# Side-chain variants of a minibinder against a cyanobacterial DUF1036 protein

The binder covered a patch of strands and flanking loops on a DUF1036 domain-containing protein from Cyanophyceae. The strands presented aromatic and aliphatic side chains along with an arginine and an asparagine, while the loops contributed a glycine-proline segment, a tryptophan and several polar residues. All structures were computed, as was every verdict on whether a mutation helped, hurt or preserved binding; nothing was measured.

Target sequence: MLTICNKYTHGVWVAIMYYRPNCPDGGNWAKKGWWRLNPGECKVVYGGSLRSLNRYYCYYAEADNGANWSGPYVRPVPPQAFDWCEWTSSSQATNVGFRLLDINSYDNFTLNLTA

Starting binder, a helical miniprotein of 91 residues: QNYSKAERKKLRLKYLKAFVKKASVKQLVNFMYDEYVMYKASGDEEYYEAMVLLAKLFLKRYPKKREAAEREIERIKDEETRKVLLEVVRQ

Backbone model:
């Protein structure tokens, strides 16, 4: 399981990318969101064995005060709940940058969102 | 509807150009490492191509930093990854 914990001072919205080979968009990753985490809250964002799927995942988070946890993997994301191929978009989507997460060899991993 | 291959390439190029304007040598090498591991994790050639382009853009902007980049790459423990990254910055 991949668990994300909000160790920041503000509420956050979280999205992830996970390996999904041969997705219909011609890519090999899916993206999924949103999870709401109030300060101190943890949620499971991926329920399976992590290492059995891939060593690498991605995440993106944005806090209510405008802070974010972002990186170079710019993908469109909609304002509603989604589970889409990485390059799938809509007229309401905006671009956000996903960040690489290395879960090493663990079946279960906890990512703490800190300042 | 899906982003076209052209739109995907444009987004990547925009990010890489912005990144190299402020990047340190350590940040360059870390990003090259991440692109290579994403290539290995997925088989997507776009990540390998992005790694090559990243090095090219950085060294075009900072030609005197090539040796520093090589020294930072030598700190990578994984032999395959180290060799690939060295080859790319030495082009």
């Amino acid at each position: 399981m991949l668990t994300i914990c909000n160790k920041y001072t503000h509420g956050v919205w979280v999205a992830i990318m996970y390996y999904r080979p041969n997705c219909p968009d011609g890519g090999n990753w899916a993206k999924k969101g949103w999870w709401r985490l109030n300060p101190g809250e943890c949620k499971v964002v991926y329920g399976g064995s992590l290492r059995s799927l891939n060593r690498y995942y991605c995440y993106y988070a944005e806090a209510d005060n405008g802070a974010n946890w972002s990186g170079p993997y710019v993908r469109p994301v909609p304002p509603q709940a989604f589970d889409w191929c990485e390059w799938t978009s809509s007229s309401q989507a905006t671009n956000v940058g996903f960040r690489l997460l290395d879960i090493n060899s663990y079946d279960n991993f906890t990512l703490n969102l800190t300042a | 509807q899906n982003y076209s291959k052209a739109e995907r390439k444009k987004l990547r190029l925009k990010y890489l150009k912005a990144f190299v304007k402020k990047a340190s040598v350590k940040q360059l090498v870390n990003f090259m490492y991440d692109e290579y591991v994403m290539y290995k994790a997925s088989g997507d050639e776009e990540y390998y191509e992005a790694m090559v382009l990243l090095a090219k853009l950085f060294l075009k902007r900072y030609p005197k930093k090539r040796e520093a980049a090589e020294r930072e790459i030598e700190r990578i423990k994984d032999e395959e990854t180290r060799k690939v990254l060295l080859e790319v910055v030495r082009q």

Each design was compared with its parent, the best design up to that point. All mutations were in the binder.

## 1. p.Glu35Tyr

Glu35, on binder helix 2, only grazed the target's Tyr73. With tyrosine in its place, the design ranked far better and became the parent.

Tyr35 packed against target Pro72 and Tyr73 and hydrogen-bonded to the Pro72 backbone. Contacts shifted elsewhere too: binder Leu11 reached target Asn95, and binder Tyr15 gained a hydrogen bond to the backbone of target Gly71. The tyrosine probably suited this site by pairing a ring that covered nonpolar surface with a hydroxyl that could satisfy the backbone.

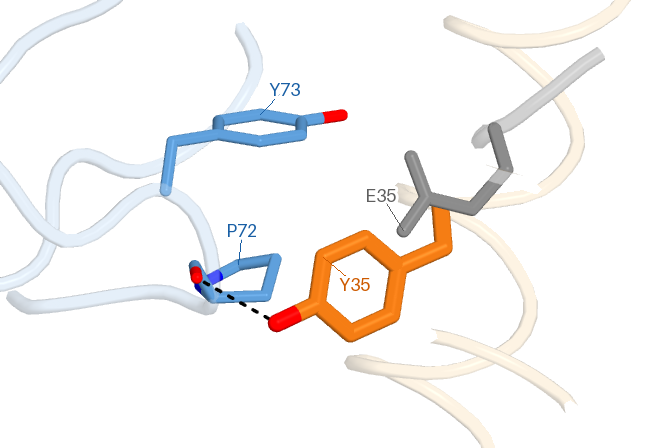
The p.Glu35Tyr site, with the old side chain in gray, the new one in orange, and target Pro72 and Tyr73 in blue. In every panel, a dashed line is a polar contact in that particular model; the text goes by what most predictions agree on, which may be fewer bonds.

## 2. p.Val37Glu and p.Met38Leu

On helix 2, Val37 lay against target Tyr56 and Leu100, and Met38 against target Trp29 and Tyr73. Computed binding went down sharply when both were replaced.

Glu37 hardly reached Tyr56, Leu38 kept only Tyr73, and binder Tyr47 lost its hydrogen bond to target Arg75. A charge in a hydrophobic patch and leucine's shorter reach were both plausible causes, but their effects could not be separated.

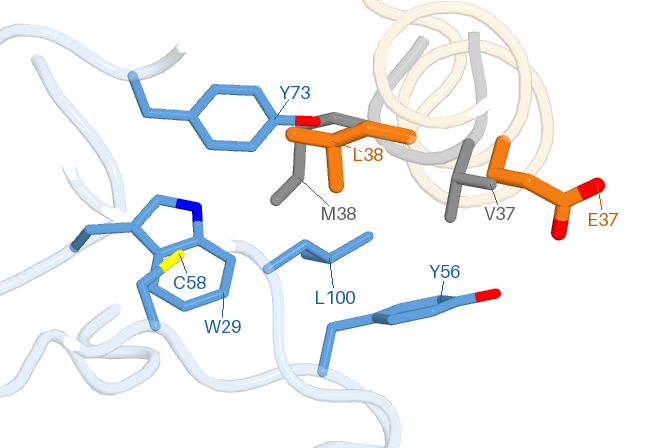
The p.Val37Glu and p.Met38Leu mutations among target Trp29, Tyr56, Cys58, Tyr73 and Leu100.

## 3. p.Tyr35Gln

Glutamine replaced the binder tyrosine that rested on target Pro72 and Tyr73 and bonded to the Pro72 backbone. By the model, this design was far less likely to bind.

The binder could not be placed with confidence. Glutamine can form hydrogen bonds, so that ability alone apparently did not make up for the ring.

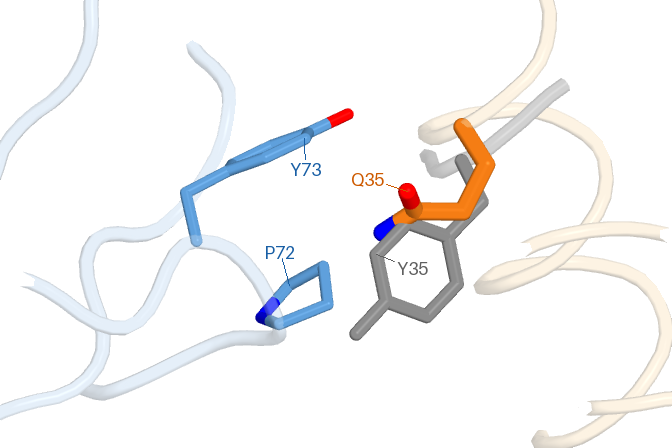
A close view of p.Tyr35Gln beside target Pro72 and Tyr73.

## 4. p.Tyr35Arg

The same tyrosine, over target Pro72 and Tyr73, was next changed to arginine. The result ranked far worse than the parent.

No reliable binding geometry emerged. Arginine has length and a flat end group, but its charge and flexibility may have made it a poor substitute for an aromatic ring.

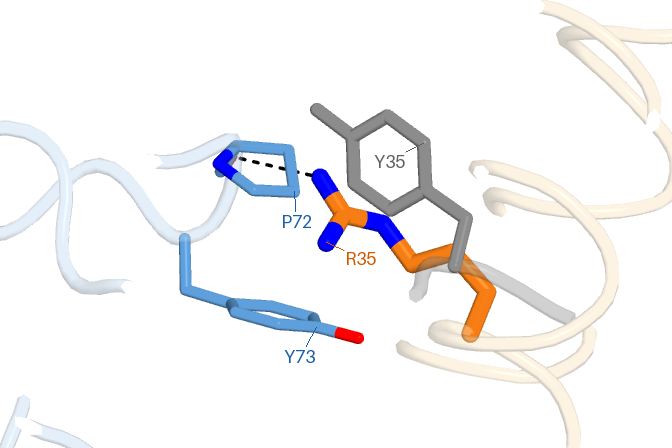
Target Pro72 and Tyr73 at the site of p.Tyr35Arg.

## 5. p.Tyr3Leu

Tyr3, in the binder's N-terminal loop, touched target Pro76, Trp87 and Ser89 and shared a main-chain hydrogen bond with Trp87. Computed binding went up with leucine, and the mutation was carried forward.

Leu3 kept the same partners and the same bond, so the contacts did not explain the gain. A smaller hydrophobic side chain may simply have fitted more comfortably.

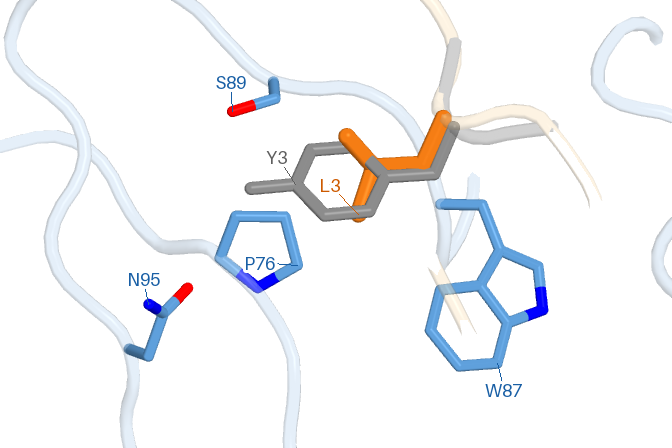
The p.Tyr3Leu mutation with target Pro76, Trp87, Ser89 and Asn95.

## 6. p.Leu11Glu and p.Phe31Glu

Leu11 on helix 1 contacted target Val74 and Asn95, while Phe31 on helix 2 covered target Gly71 and Pro72. Turning both into glutamate made the design far less likely to bind, by the model.

The predicted complex was too uncertain to read contacts from. Burying a carboxylate without a partner is costly, and that could have applied at either position.

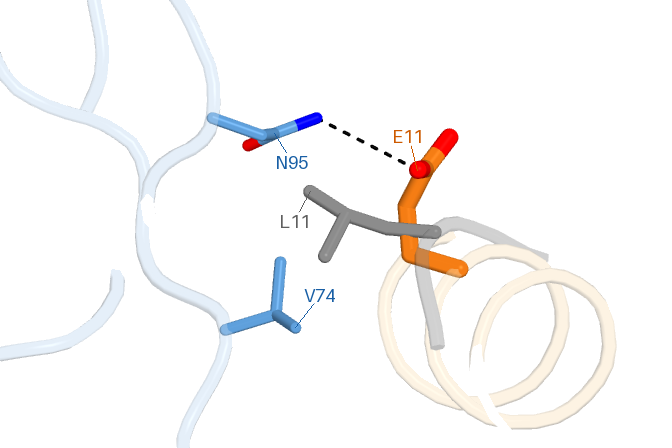
The p.Leu11Glu mutation next to target Val74 and Asn95.

## 7. p.Leu3Tyr and p.Phe31Ser

Leu3, against target Pro76, Trp87 and Ser89, reverted to tyrosine, and Phe31, on target Gly71 and Pro72, became serine. This combination ranked far worse.

Tyr3 no longer touched Pro76, and Ser31 reached only Pro72. Design 5 had already favored leucine at position 3, and removing the ring at 31 probably added to the cost.

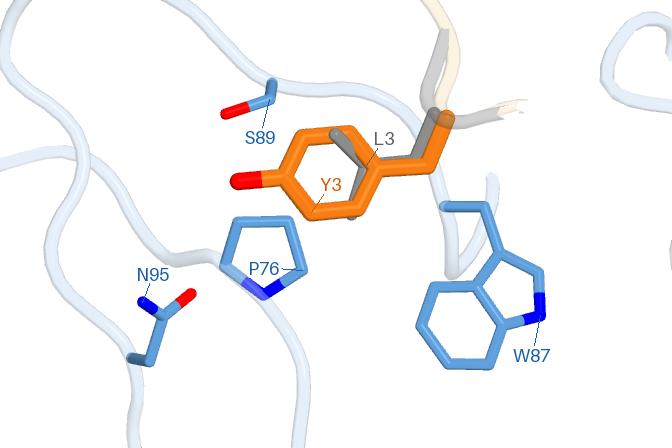
Target Pro76, Trp87, Ser89 and Asn95 around p.Leu3Tyr.

## 8. p.Ile76Val

Ile76 sat in a binder loop and had no consistent contact with the target. Shortening it to valine left computed binding about unchanged, and the parent was kept.

Val76 did not engage the target either, which likely explained why this conservative swap mattered so little.

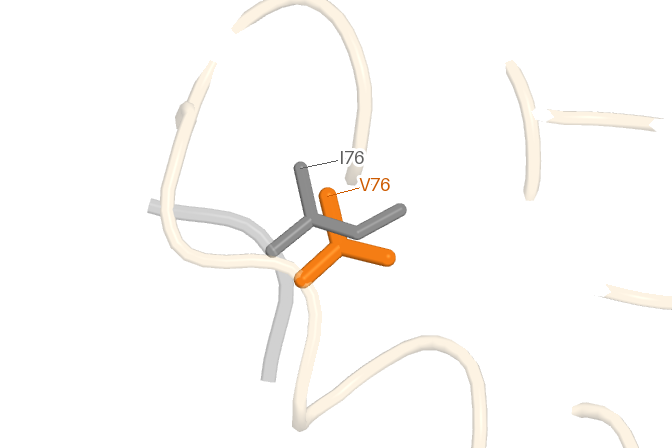
The p.Ile76Val site, with no target residue near enough to draw.

## 9. p.Met38Phe

Met38, which bridged target Trp29 and Tyr73, was this time mutated alone. With phenylalanine, computed binding went down steeply.

Phe38 touched both of the same residues, leaving no obvious explanation in the contacts. Perhaps flexible methionine settled between the target's rings in a way that a rigid, bulkier group could not.

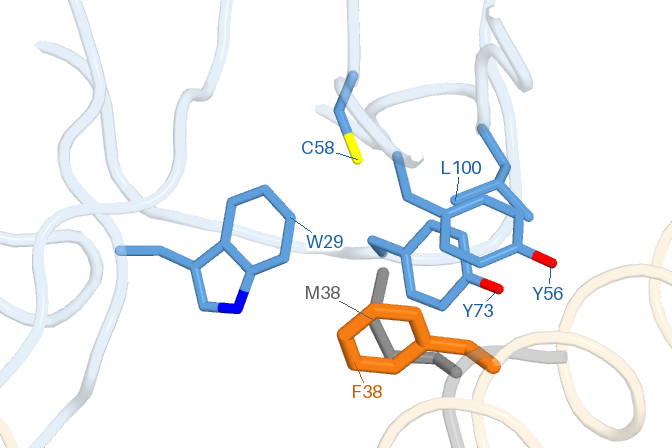
The p.Met38Phe mutation with target Trp29, Tyr56, Cys58, Tyr73 and Leu100.

## 10. p.Phe31Met

Methionine took the place of the phenyl ring lying across target Gly71 and Pro72. The design ranked far worse.

Met31 held on to Pro72 but not Gly71, which binder Tyr15 now packed against. Packing was also lost between binder Tyr15, Asp34 and Val37 and target Gly97, Pro72 and Leu100, respectively. Glycine leaves its backbone exposed, and a flat ring probably covered it better than a flexible chain did.

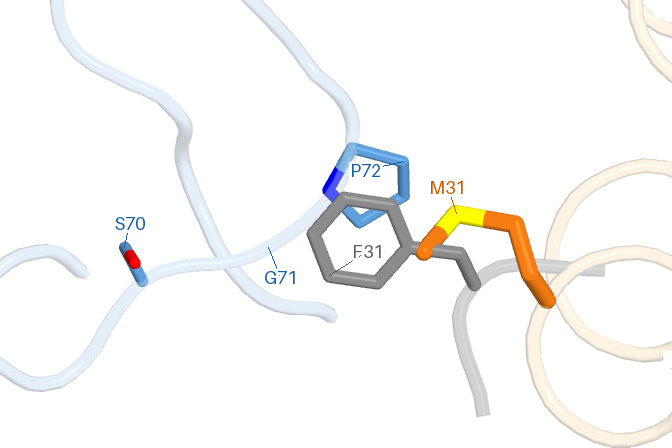
The p.Phe31Met mutation beside target Ser70, Gly71 and Pro72.

## 11. p.Gln1Ser and p.Asp34Tyr

Gln1 made a main-chain hydrogen bond with target Ser89. Asp34, on helix 2, touched target Pro72, Tyr73 and Leu100, bonding to the Leu100 backbone and, through its own backbone, to Tyr73. By the model, the double mutant was more likely to bind, and it became the parent.

Ser1 preserved the Ser89 bond. Tyr34 kept the Tyr73 bond and the packing on Leu100 but gave up the other contacts, so the gain did not come from new partners. A ring may have suited Leu100 better than a charge did, although neither mutation was tested alone.

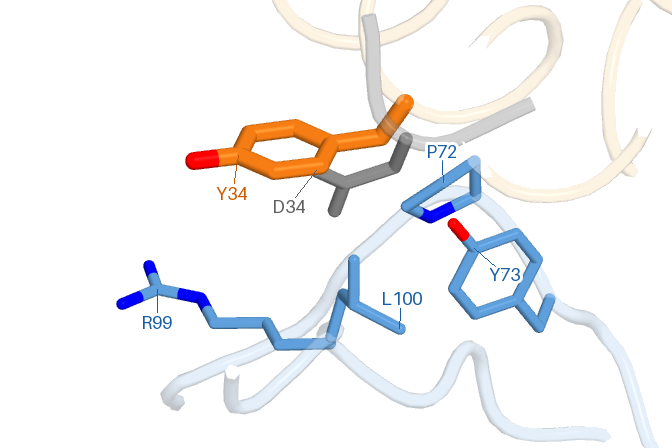
The p.Asp34Tyr mutation with target Pro72, Tyr73, Arg99 and Leu100.

## 12. p.Arg12Lys

Arg12, on helix 1, just brushed target Val74. The lysine variant ranked about the same and was not carried forward.

Lys12 packed against target Val74 and Trp87, but this added contact seemed to be worth little.

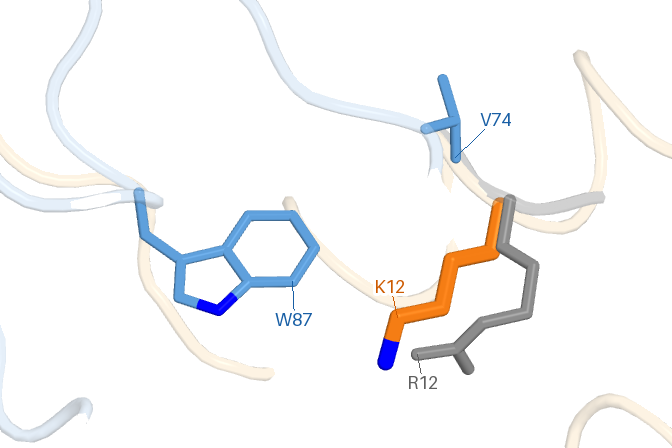
Target Val74 and Trp87 near p.Arg12Lys.

## 13. p.Phe31Leu

Phe31 still covered target Gly71 and Pro72 in the new parent. Leucine there made binding far less likely, by the model.

Leu31 contacted only Pro72, and binder Tyr15 and Tyr35 lost their hydrogen bonds to the backbone of that target loop. A new bond from binder Tyr47 to target Glu86 evidently did not compensate. The phenyl ring may have helped seat the loop against the neighboring binder residues.

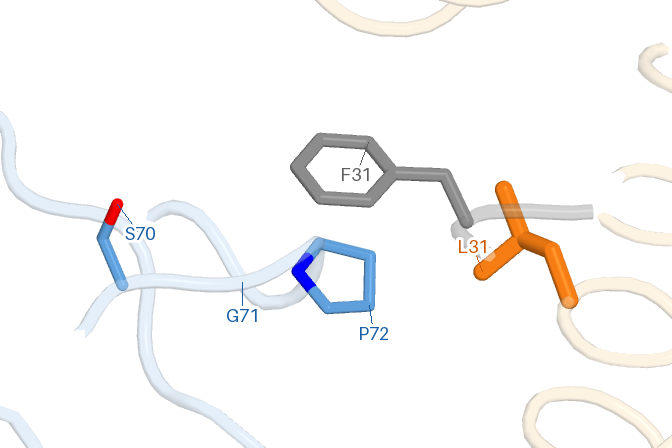
A close view of p.Phe31Leu with target Ser70, Gly71 and Pro72.

## 14. p.Phe31Val

The ring over target Gly71 and Pro72 was exchanged for a small, β-branched valine. Computed binding went down by a wide margin.

Val31 missed Gly71, and binder Tyr15 lost target Gly97, although binder Met38 picked up target Leu100. Valine presumably offered too little flat surface to cover the loop.

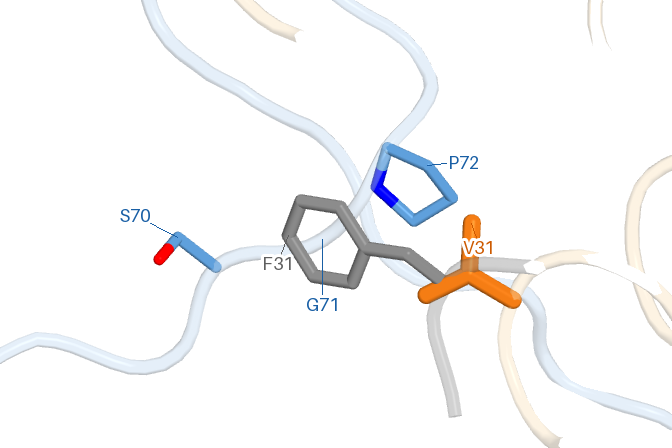
Target Ser70, Gly71 and Pro72 alongside p.Phe31Val.

## 15. p.Tyr35Glu

Tyr35, packed against target Pro72 and Tyr73 and bonded to the Pro72 backbone, returned to the starting glutamate. The reversion ranked far worse.

The model found no trustworthy placement for the binder. The mutations retained at positions 1, 3 and 34 apparently could not stand in for this tyrosine.

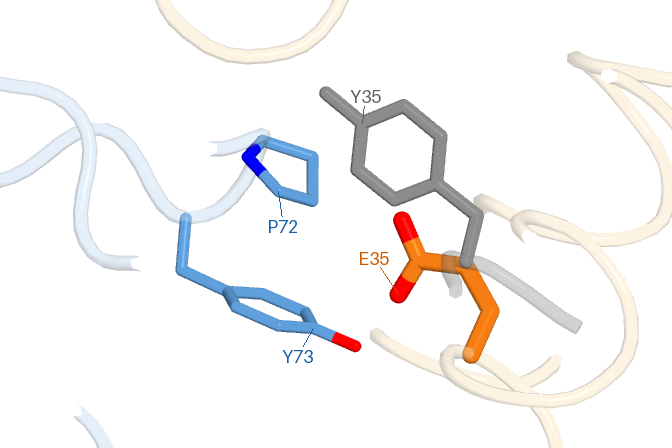
The p.Tyr35Glu mutation next to target Pro72 and Tyr73.

## 16. p.Arg8Ala

Arg8, on helix 1, lay against target Trp87 and hydrogen-bonded to the backbone of target Asp25. Trimmed to alanine, it gave a design far less likely to bind, by the model.

Ala8 still touched Trp87 but could not bond to Asp25. The missing bond, perhaps with reduced coverage of the indole, was the likely cause.

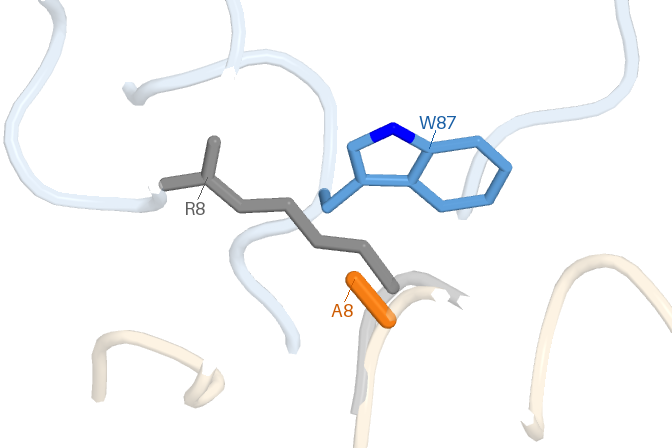
The p.Arg8Ala mutation beside target Trp87, with the old binder overlaid on the new pose.

## 17. p.Phe31Ile

Isoleucine was substituted for the phenylalanine on target Gly71 and Pro72. It ranked far worse than the parent.

Ile31 reached only Pro72, and binder Tyr15 lost its bond to target Gly71 and its contact with target Gly97. Binder Tyr34 and Met38 gained some packing. Every replacement at 31 that could be placed had lost Gly71, suggesting that shape mattered beyond hydrophobicity.

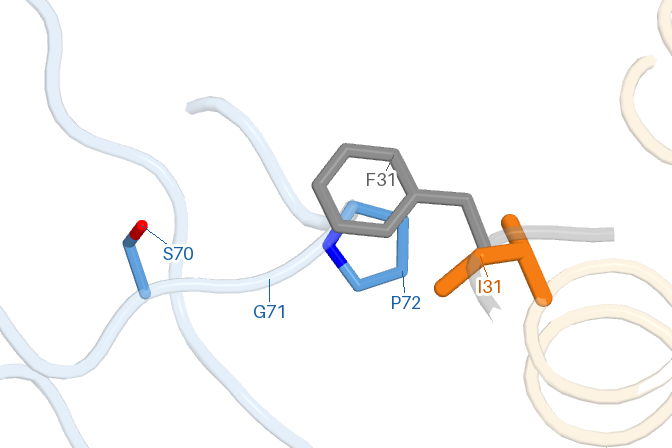
The p.Phe31Ile site with target Ser70, Gly71 and Pro72.

## 18. p.Arg8Leu

Leucine replaced the arginine that linked target Trp87 and the Asp25 backbone. Computed binding went down heavily.

Leu8 packed against Trp87 but offered nothing to Asp25. Since a larger nonpolar group fared poorly just as alanine had, the guanidinium probably mattered, through its hydrogen bond and possibly a cation-π interaction with the indole.

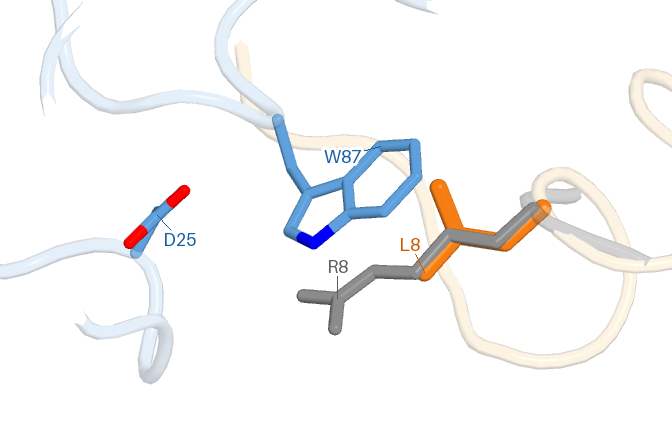
Target Asp25 and Trp87 at the site of p.Arg8Leu.

## The final design and what the predictions favored

Design 11 was the best overall and ranked far better than the start, with a confidently predicted interface. It carried p.Gln1Ser, p.Tyr3Leu, p.Asp34Tyr and p.Glu35Tyr.

Final sequence: SNLSKAERKKLRLKYLKAFVKKASVKQLVNFMYYYYVMYKASGDEEYYEAMVLLAKLFLKRYPKKREAAEREIERIKDEETRKVLLEVVRQ

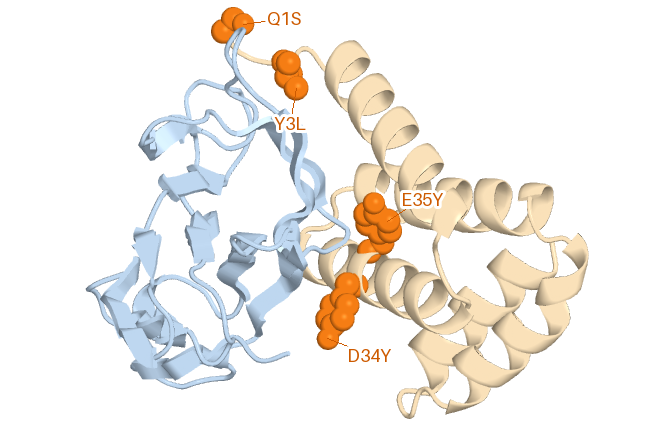
The whole final complex, with the target in pale blue, the binder in pale orange, and side chains that differ from the start as orange spheres.

The predictions favored aromatic coverage of the target's Gly71, Pro72 and Tyr73. That meant phenylalanine at binder position 31 and tyrosine at 35, where a backbone hydrogen bond accompanied the packing. Binder Tyr15 and Tyr47 also contacted this stretch but were never varied. Along helix 2, methionine was preferred at 38, against target Trp29 and Tyr73. Nonpolar binder residues Val37 and Leu11 looked worth keeping, as did Tyr34 with Ser1, though these were tested only in double mutants.

Around target Trp87, the model favored leucine at binder position 3 and an arginine at 8 that could reach the backbone of target Asp25. Conservative changes at binder positions 12 and 76 made little difference. The changes to avoid, by these predictions, were non-aromatic residues at 31, flexible polar or charged residues at 35, nonpolar residues at 8, phenylalanine at 38 and, more tentatively, acidic side chains at 11 and 37.